# A nanobody against a DUF4258 protein from Paenibacillaceae

A phenylalanine in a loop was the most distinctive residue of this site on the target, a DUF4258 domain-containing protein from Paenibacillaceae. Nearby helices were rich in aspartate and lysine. All structures and outcomes below were computed, and none was measured experimentally.

Target sequence: MNQDDAILKVIKKLSDLGSYILTNHATDQRIVRGMSIQDVEDVLCNPTKIIRTDVINSISTYKIEGGFKKQRLAVEISGQNVVIVITAMD

Starting nanobody: QVQLQESGGGLVQAGGSLRLSCAASGYTVSSLNVGWYRQAPGKEREFVAAIYSRGNTLYADSVKGRFTISRDNAKNTVYLQMNSLKPEDTAVYYCAAKDADKVGDLYWGQGTQVTVSS

Predicted complex (target, then binder):
């Protein structure tokens, strides 16, 4: 199992348990892009690949793609306990 | 590995109905997330409808209220009931599925042609 698959499995596991939150910015961006909360949940619970990983001050932000609509979110994993949705993106 | 076989496509007049079938093998359909996509000539493939292993569904806005996705576990088959068909619904319809408990891309069927005449 490669590192990307392990990260995606953690995101899915936490998201299936409801352990995710959206920042105010992510909420604004999902609305701008016409994404319902159901669309956001579809990506989080059914991630397919990591497009890019950004690391700032030892914090990794993952740009993931997922769901049936192949939509994209930037997320962080906080303490292996919560997925934080940072923004919605193209 | 899951294998998917679509059927039920054909030619229908506008306002008519068709039911597409997606028969799964290699997996129990209730363990899959299953979706329908369509592709018209010269256009990108687009999402139509999905049913998750838990039974919840998701629809594209363009088909809401006209199309219904359902599952028959005894026949290991997912259906797309398409009502009030429009010429804009003309496309090749693809079934796609993935194990609900795994990450990764979808497995695709070969597609079935739906043609809606005006």
């Amino acid at each position: 199992m490669n590192q990307d698959d392990a990260i995606l499995k953690v995101i899915k596991k936490l998201s299936d348990l409801g352990s995710y939150i959206l920042t105010n910015h992510a909420t604004d961006q999902r609305i701008v892009r016409g994404m319902s909360i159901q669309d956001v949940e579809d990506v989080l619970c059914n991630p397919t690949k990591i497009i890019r990983t950004d690391v700032i001050n030892s914090i990794s932000t993952y740009k993931i793609e997922g769901g049936f609509k192949k939509q994209r979110l930037a997320v962080e994993i906080s303490g292996q306990n919560v997925v934080i949705v940072i923004t919605a993106m193209d | 590995q899951v294998q998917l076989q679509e059927s039920g496509g054909g030619l229908v007049q506008a306002g008519g109905s068709l039911r597409l079938s997606c028969a799964a093998s290699g997996y129990t359909v209730s363990s899959l997330n299953v979706g329908w996509y369509r592709q018209a000539p010269g256009k990108e493939r687009e999402f139509v409808a999905a049913i998750y292993s838990r039974g919840n569904t998701l629809y594209a806005d363009s088909v809401k209220g006209r199309f219904t996705i359902s599952r028959d576990n005894a026949k290991n088959t997912v259906y797309l009931q398409m009502n009030s068909l429009k010429p804009e619904d003309t496309a090749v319809y693809y079934c796609a599925a993935k194990d609900a408990d795994k990450v990764g891309d979808l497995y695709w069927g070969q597609g079935t042609q739906v043609t809606v005449s005006s």

Numbering is sequential along each chain and follows no antibody scheme. Residues belong to the nanobody unless attributed to the target. A script chose the replacements, and each candidate was built from and compared with the reference, the best design up to that point.

Initially, the target's Phe68 lay against Asn33 of CDR1, framework residues Tyr37 and Phe47, and Ala50 and Tyr52 of CDR2. In CDR3, Val103 rested on the target's Leu8, Lys9, Lys12 and Pro47.

## Y52F

Y52F was predicted to bind far worse, and the reference stood. Tyr52 had packed against the target's Asp42 and Phe68 and hydrogen-bonded to that aspartate. Without the hydroxyl, no reliable pose emerged, suggesting that the bond mattered in this background.

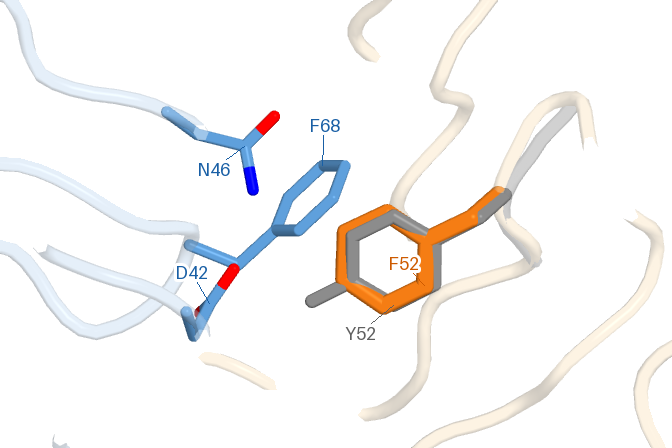
Y52F overlaid on the reference pose near the target's Asp42, Asn46 and Phe68, with the old side chain gray, the new one orange and target residues blue. Only one of the repeated predictions is pictured each time, with dashes for its possible hydrogen bonds; the text counts only contacts that most of the models share.

## N56S

N56S was predicted to bind better and became the reference. Neither asparagine nor the smaller serine made steady contact from this CDR2 position, so the contacts did not explain the gain.

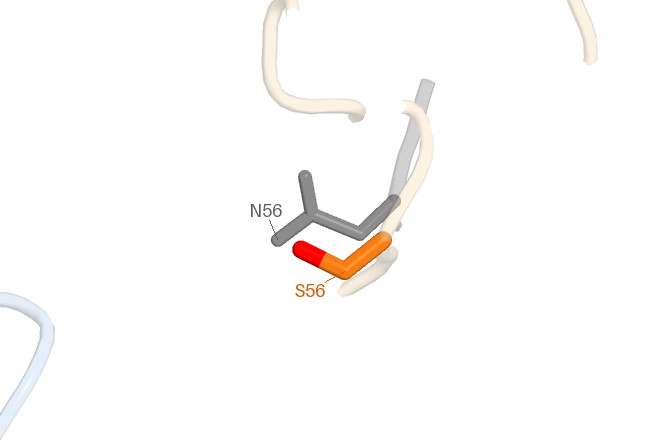
N56S, with no target residue close enough to draw.

## N33Y, Y59S and L106V

These replacements were computed to be highly unfavorable and were dropped. Asn33 had hydrogen-bonded to the target's Asn46, whereas Tyr59 (CDR2) and Leu106 (CDR3) only grazed the target. No dependable pose remained. Exchanging a compact amide for a bulky ring was a plausible but unisolated cause.

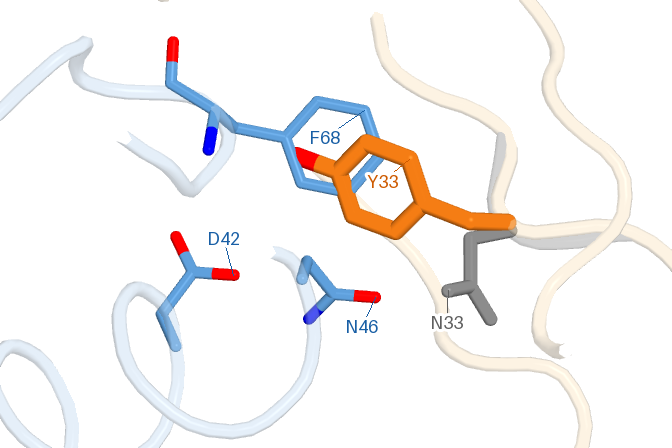
N33Y overlaid on the reference pose near the target's Asp42, Asn46 and Phe68.

## L58D, A96S and L106G

Predicted affinity decreased sharply, and the reference was kept. Leu58 in CDR2 had lain against the target's Gln38 and Lys69, while Ala96 and Leu106 made little or no contact. The candidate's placement was uncertain. Aspartate may have been repelled by the target's nearby Asp39 and Asp42.

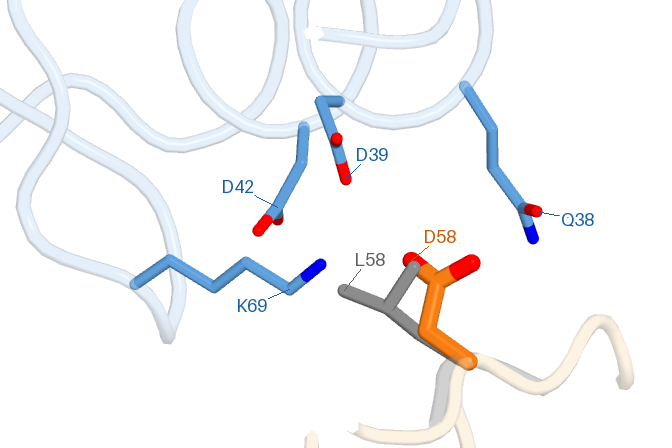
L58D overlaid on the reference pose near the target's Gln38, Asp39, Asp42 and Lys69.

## Y52F, S53R and K98Y

This candidate was predicted to bind far more tightly and became the reference. In CDR2, Arg53 formed a salt bridge with the target's Asp16, where serine had made no steady contact. In CDR3, Lys98 had only brushed the target's Asn46. Tyr98 packed against the target's Asn46, Thr48, Gly67 and Phe68 and hydrogen-bonded to the backbone of that glycine.

Phe52 retained the packing of tyrosine without its hydrogen bond. Elsewhere, a backbone hydrogen bond formed between Asp99 and the target's Lys12, and another, from Thr57 to the target's Gln38, was lost. Since Y52F alone had been unfavorable, its partners probably compensated, though their shares could not be separated.

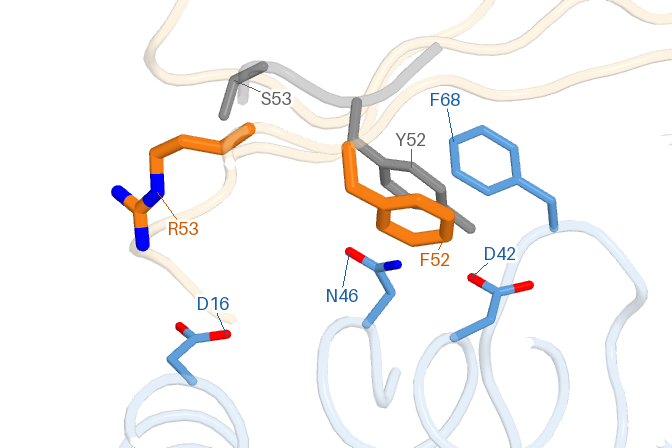
Y52F and S53R near the target's Asp16, Asp42, Asn46 and Phe68.

## N33S and V103I

The pair was predicted to destabilize the complex greatly and was discarded. No trustworthy pose was found. Serine may have been too short to reach the target's Asn46, or isoleucine too large for valine's place against the target's Leu8, Lys9 and Lys12.

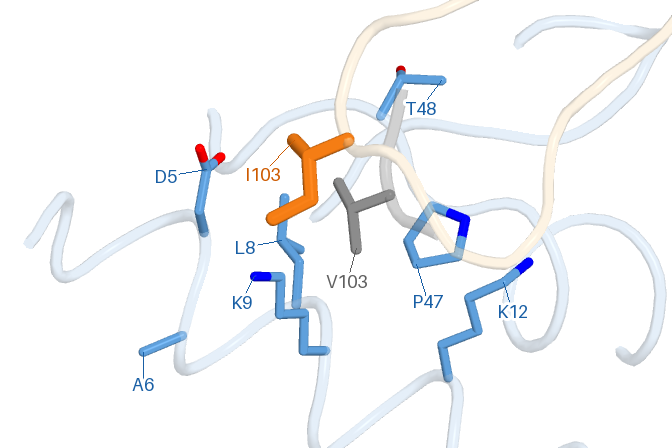
V103I overlaid on the reference pose near the target's Leu8, Lys9, Lys12 and Pro47.

## S31K, D105N and L106Q

Predicted affinity increased, and all three replacements were carried forward. Positions 31 (CDR1) and 105 (CDR3) made no steady contact before or after, and Gln106 touched the target's Phe68 less than leucine had. Gly104 gained a backbone-to-backbone hydrogen bond with the target's Pro47, so a small adjustment of CDR3 may have helped.

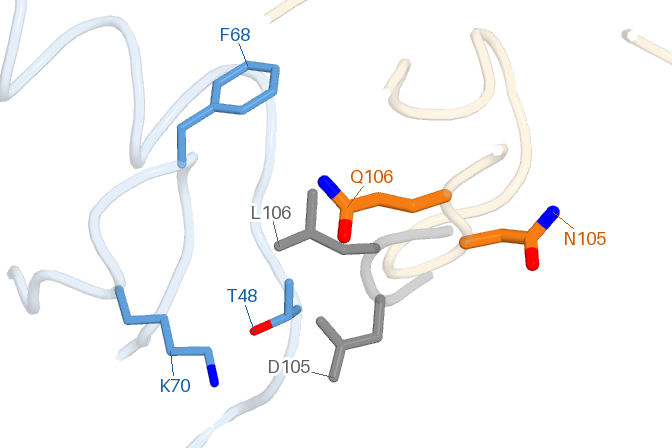
L106Q and D105N near the target's Thr48, Phe68 and Lys70.

## L58F, Y59A and Y98W

This combination was predicted to bind much more weakly and was not retained. Leu58 had packed against the target's Gln38, Asp39 and Asp42, while Tyr59 was peripheral. Tryptophan lacks the hydroxyl that Tyr98 offered the target's backbone, and either enlarged side chain might have crowded the interface, but no credible pose showed which.

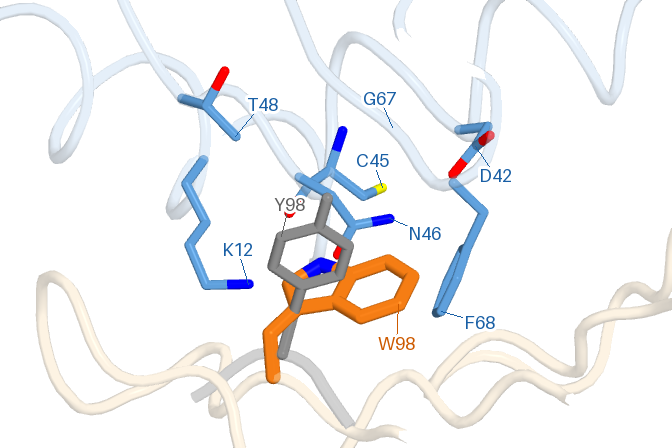
Y98W overlaid on the reference pose near the target's Asn46, Thr48, Gly67 and Phe68.

## N33H, V34W and G35I

These CDR1 replacements were computed to be strongly unfavorable, leaving the reference unchanged. Asn33 had by then hydrogen-bonded to the target's Asp16 and Asn46, and Val34 and Gly35 skimmed the target's Phe68. The pose became uncertain, perhaps because the added bulk distorted the nanobody's binding face.

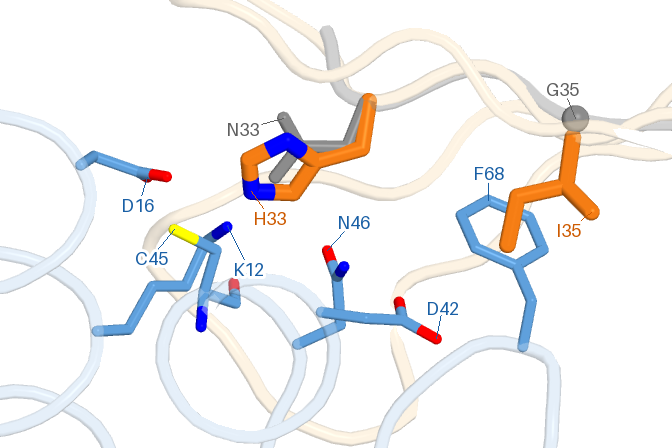
N33H and G35I overlaid on the reference pose near the target's Asp16, Asn46 and Phe68.

## R53Y

R53Y was predicted to bind far worse and was rejected. Tyrosine still lay against the target's Asp16 but could not form a salt bridge. Arg54 also lost contact with the target's Gly18, Val103 with its Asp5 and Gly104 with its Pro47. The ring may have shifted the nanobody, although these losses did not establish a cause.

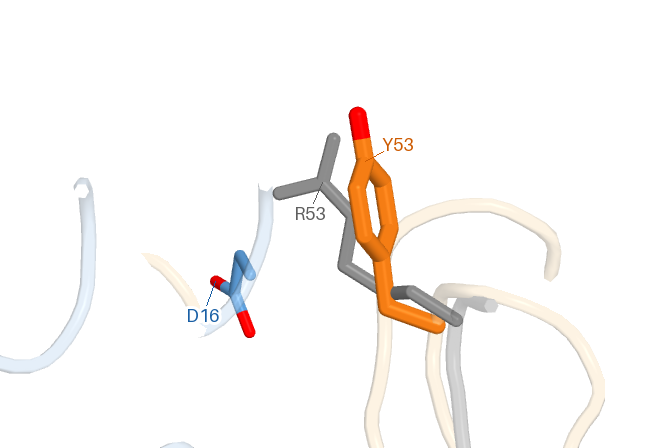
R53Y beside the target's Asp16.

## R53I and D101N

This pair was predicted to stabilize the complex and became the reference. Isoleucine packed against the target's Asp16 without a salt bridge, while Asn101 in CDR3 remained marginal, near the target's Lys9. Val103 lost some packing and Gly104 its hydrogen bond, so the contacts did not account for the gain. The salt bridge was evidently dispensable here, making its loss an insufficient explanation for R53Y.

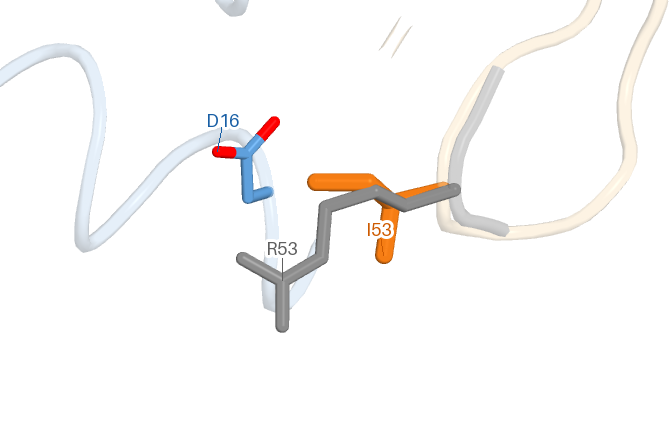
R53I beside the target's Asp16.

## I53P and A96K

Predicted affinity fell steeply, and the reference held. Ile53 had rested on the target's Asp16, and Ala96 had lightly touched its Phe68. The candidate could not be placed reliably. Proline may have constrained CDR2, or the long, charged lysine may have lacked room.

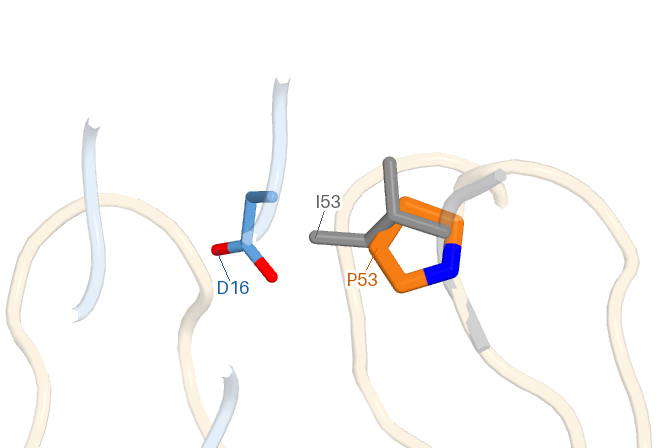
I53P overlaid on the reference pose beside the target's Asp16.

## V34P

V34P was predicted to bind worse and was set aside. Proline, like valine, only grazed the target's Phe68, but Phe52 lost its packing against that ring. Because proline restricts the backbone and lacks an amide hydrogen, it may have disturbed the support for CDR2.

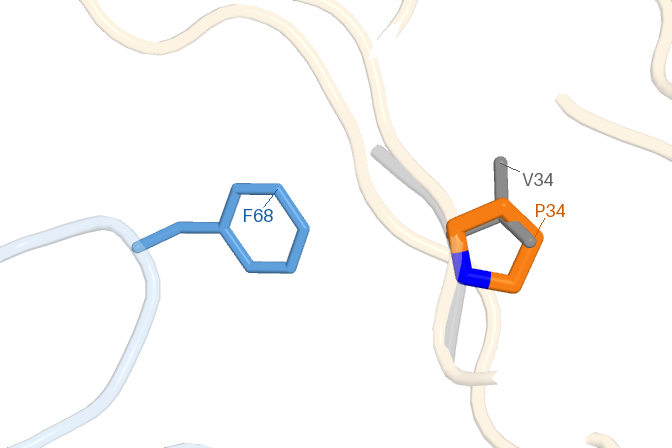
V34P near the target's Phe68.

## S56H, T57N and V103K

These replacements were predicted to destabilize the complex markedly and were not kept. In the reference, Ser56 hydrogen-bonded to the target's Glu41, Thr57 brushed its Gln38, and Val103 packed against its Leu8, Lys9 and Pro47. No convincing pose resulted. Histidine may have broken the hydrogen bond, and lysine probably suited a partly hydrophobic, positively charged patch poorly.

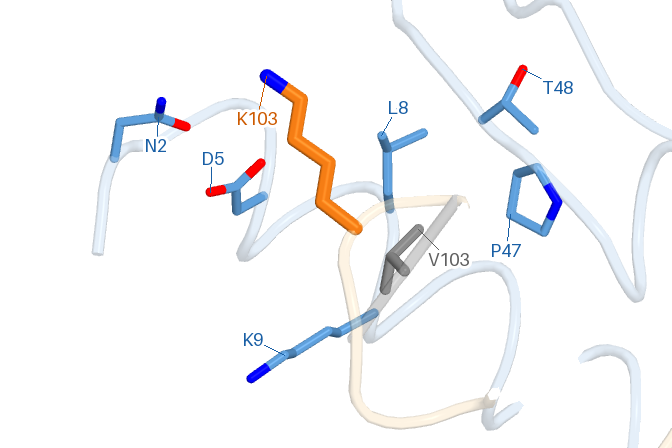
V103K near the target's Asp5, Leu8, Lys9 and Pro47.

## A50Y and A100D

This candidate was predicted to bind far more weakly, so the reference remained. Ala50 had sat directly against the target's Phe68, and Ala100 in CDR3 lightly touched its Lys12. With the pose unresolved, tyrosine overfilling the space around the phenylalanine and aspartate approaching the target's Asp16 were both possible causes.

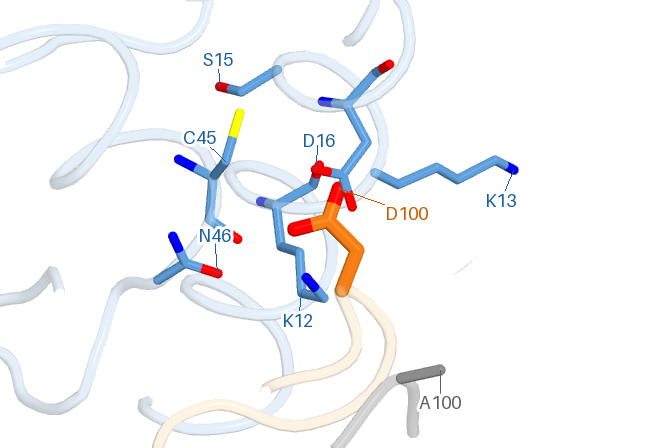
A100D overlaid on the reference pose near the target's Lys12, Asp16 and Asn46.

## S56G, L58F and Y98M

The combination was computed to be very unfavorable and was discarded. Glycine removed the hydroxyl available to the target's Glu41, phenylalanine enlarged a closely packed leucine, and methionine gave up the ring and hydroxyl of Tyr98. Any of these could explain the absence of a reliable pose.

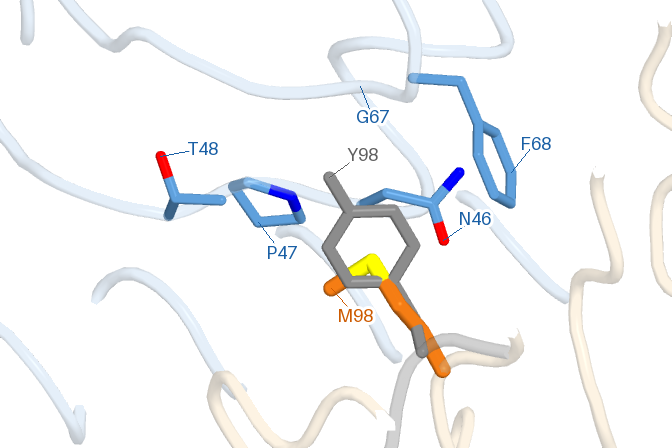
Y98M overlaid on the reference pose near the target's Asn46, Thr48, Gly67 and Phe68.

## R54Y and L58M

Predicted affinity decreased greatly, and neither replacement was adopted. Arg54 in CDR2 had stretched along the target's Asp16, Leu17 and Gly18, hydrogen-bonding to the leucine's backbone. The candidate's pose was doubtful. Tyrosine may have lacked arginine's reach and charge, or flexible methionine may have fitted less snugly than Leu58.

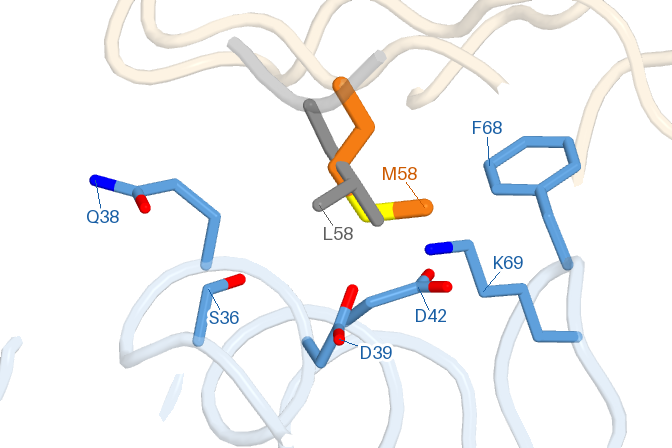
L58M near the target's Gln38, Asp39, Asp42 and Lys69.

## I53S, Y98K and N105D

These reversions to starting residues were predicted to bind much worse and were rejected. They removed the side chains that packed against the target's Asp16 and its Phe68 loop, while Asn105 had no steady contact to lose. As with Y52F alone, no dependable pose emerged, suggesting that Phe52 needed support from position 53, position 98 or both.

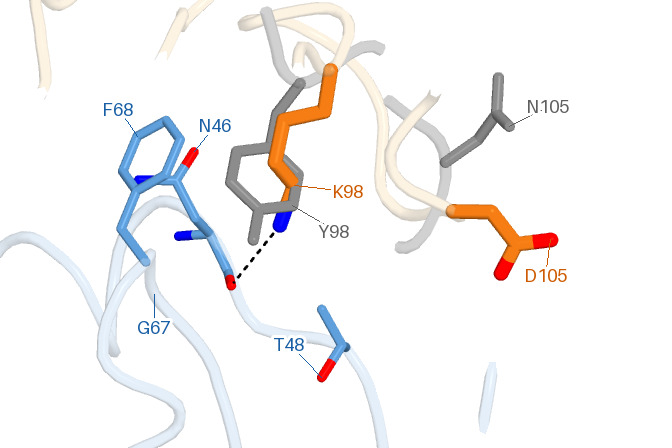
Y98K and N105D near the target's Asn46, Thr48, Gly67 and Phe68.

## A50G and T57Y

This pair was predicted to bind far more weakly, and the reference stayed. Lacking alanine's methyl group, Gly50 hardly reached the target's Phe68, which may have loosened the fit. Tyr57, like threonine, only brushed the target's Gln38, and Arg54 lost its packing against the target's Leu17.

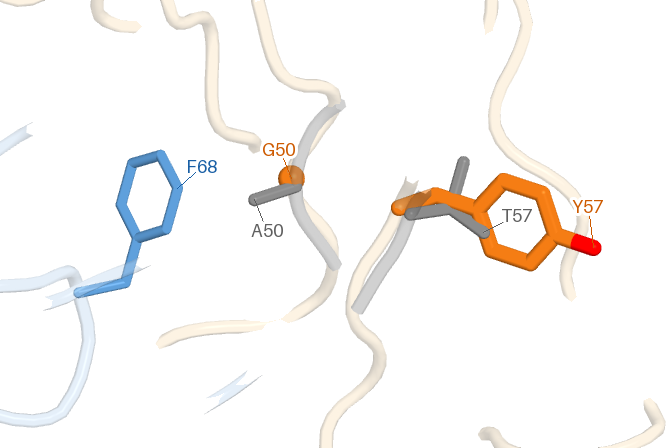
A50G and T57Y near the target's Phe68.

## What the predictions favored

The best design carried S31K, Y52F, S53I, N56S, K98Y, D101N, D105N and L106Q. It had a confidently modelled interface and was predicted to bind far better than the starting nanobody.

Final nanobody: QVQLQESGGGLVQAGGSLRLSCAASGYTVSKLNVGWYRQAPGKEREFVAAIFIRGSTLYADSVKGRFTISRDNAKNTVYLQMNSLKPEDTAVYYCAAYDANKVGNQYWGQGTQVTVSS

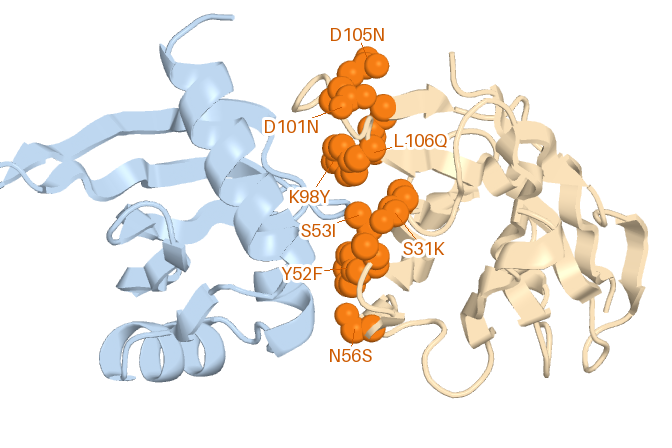
The final complex, with the target pale blue, the nanobody pale orange and side chains that differ from the start as orange spheres.

The predictions favored enclosing the target's Phe68 with aromatic residues at 37, 47, 52 and 98 and a small alanine at 50. Tyr37 and Tyr98 also hydrogen-bonded to the target's loop backbone. Around this core, the preferred design placed Asn33 against the target's Asp16 and Asn46, Ile53 and Arg54 along its Asp16 region, Ser56 at its Glu41, Leu58 between its Gln38 and Lys69, and a compact Val103 on its Leu8 patch.

The clearest replacements to avoid were tyrosine at 53, proline at 34, and phenylalanine at 52 without the accompanying changes. Every candidate that altered position 33, 50, 54, 58 or 103, or replaced Tyr98, was also predicted to bind far worse. Each of those carried several replacements, however, so the case for preserving any one of these side chains remained an inference.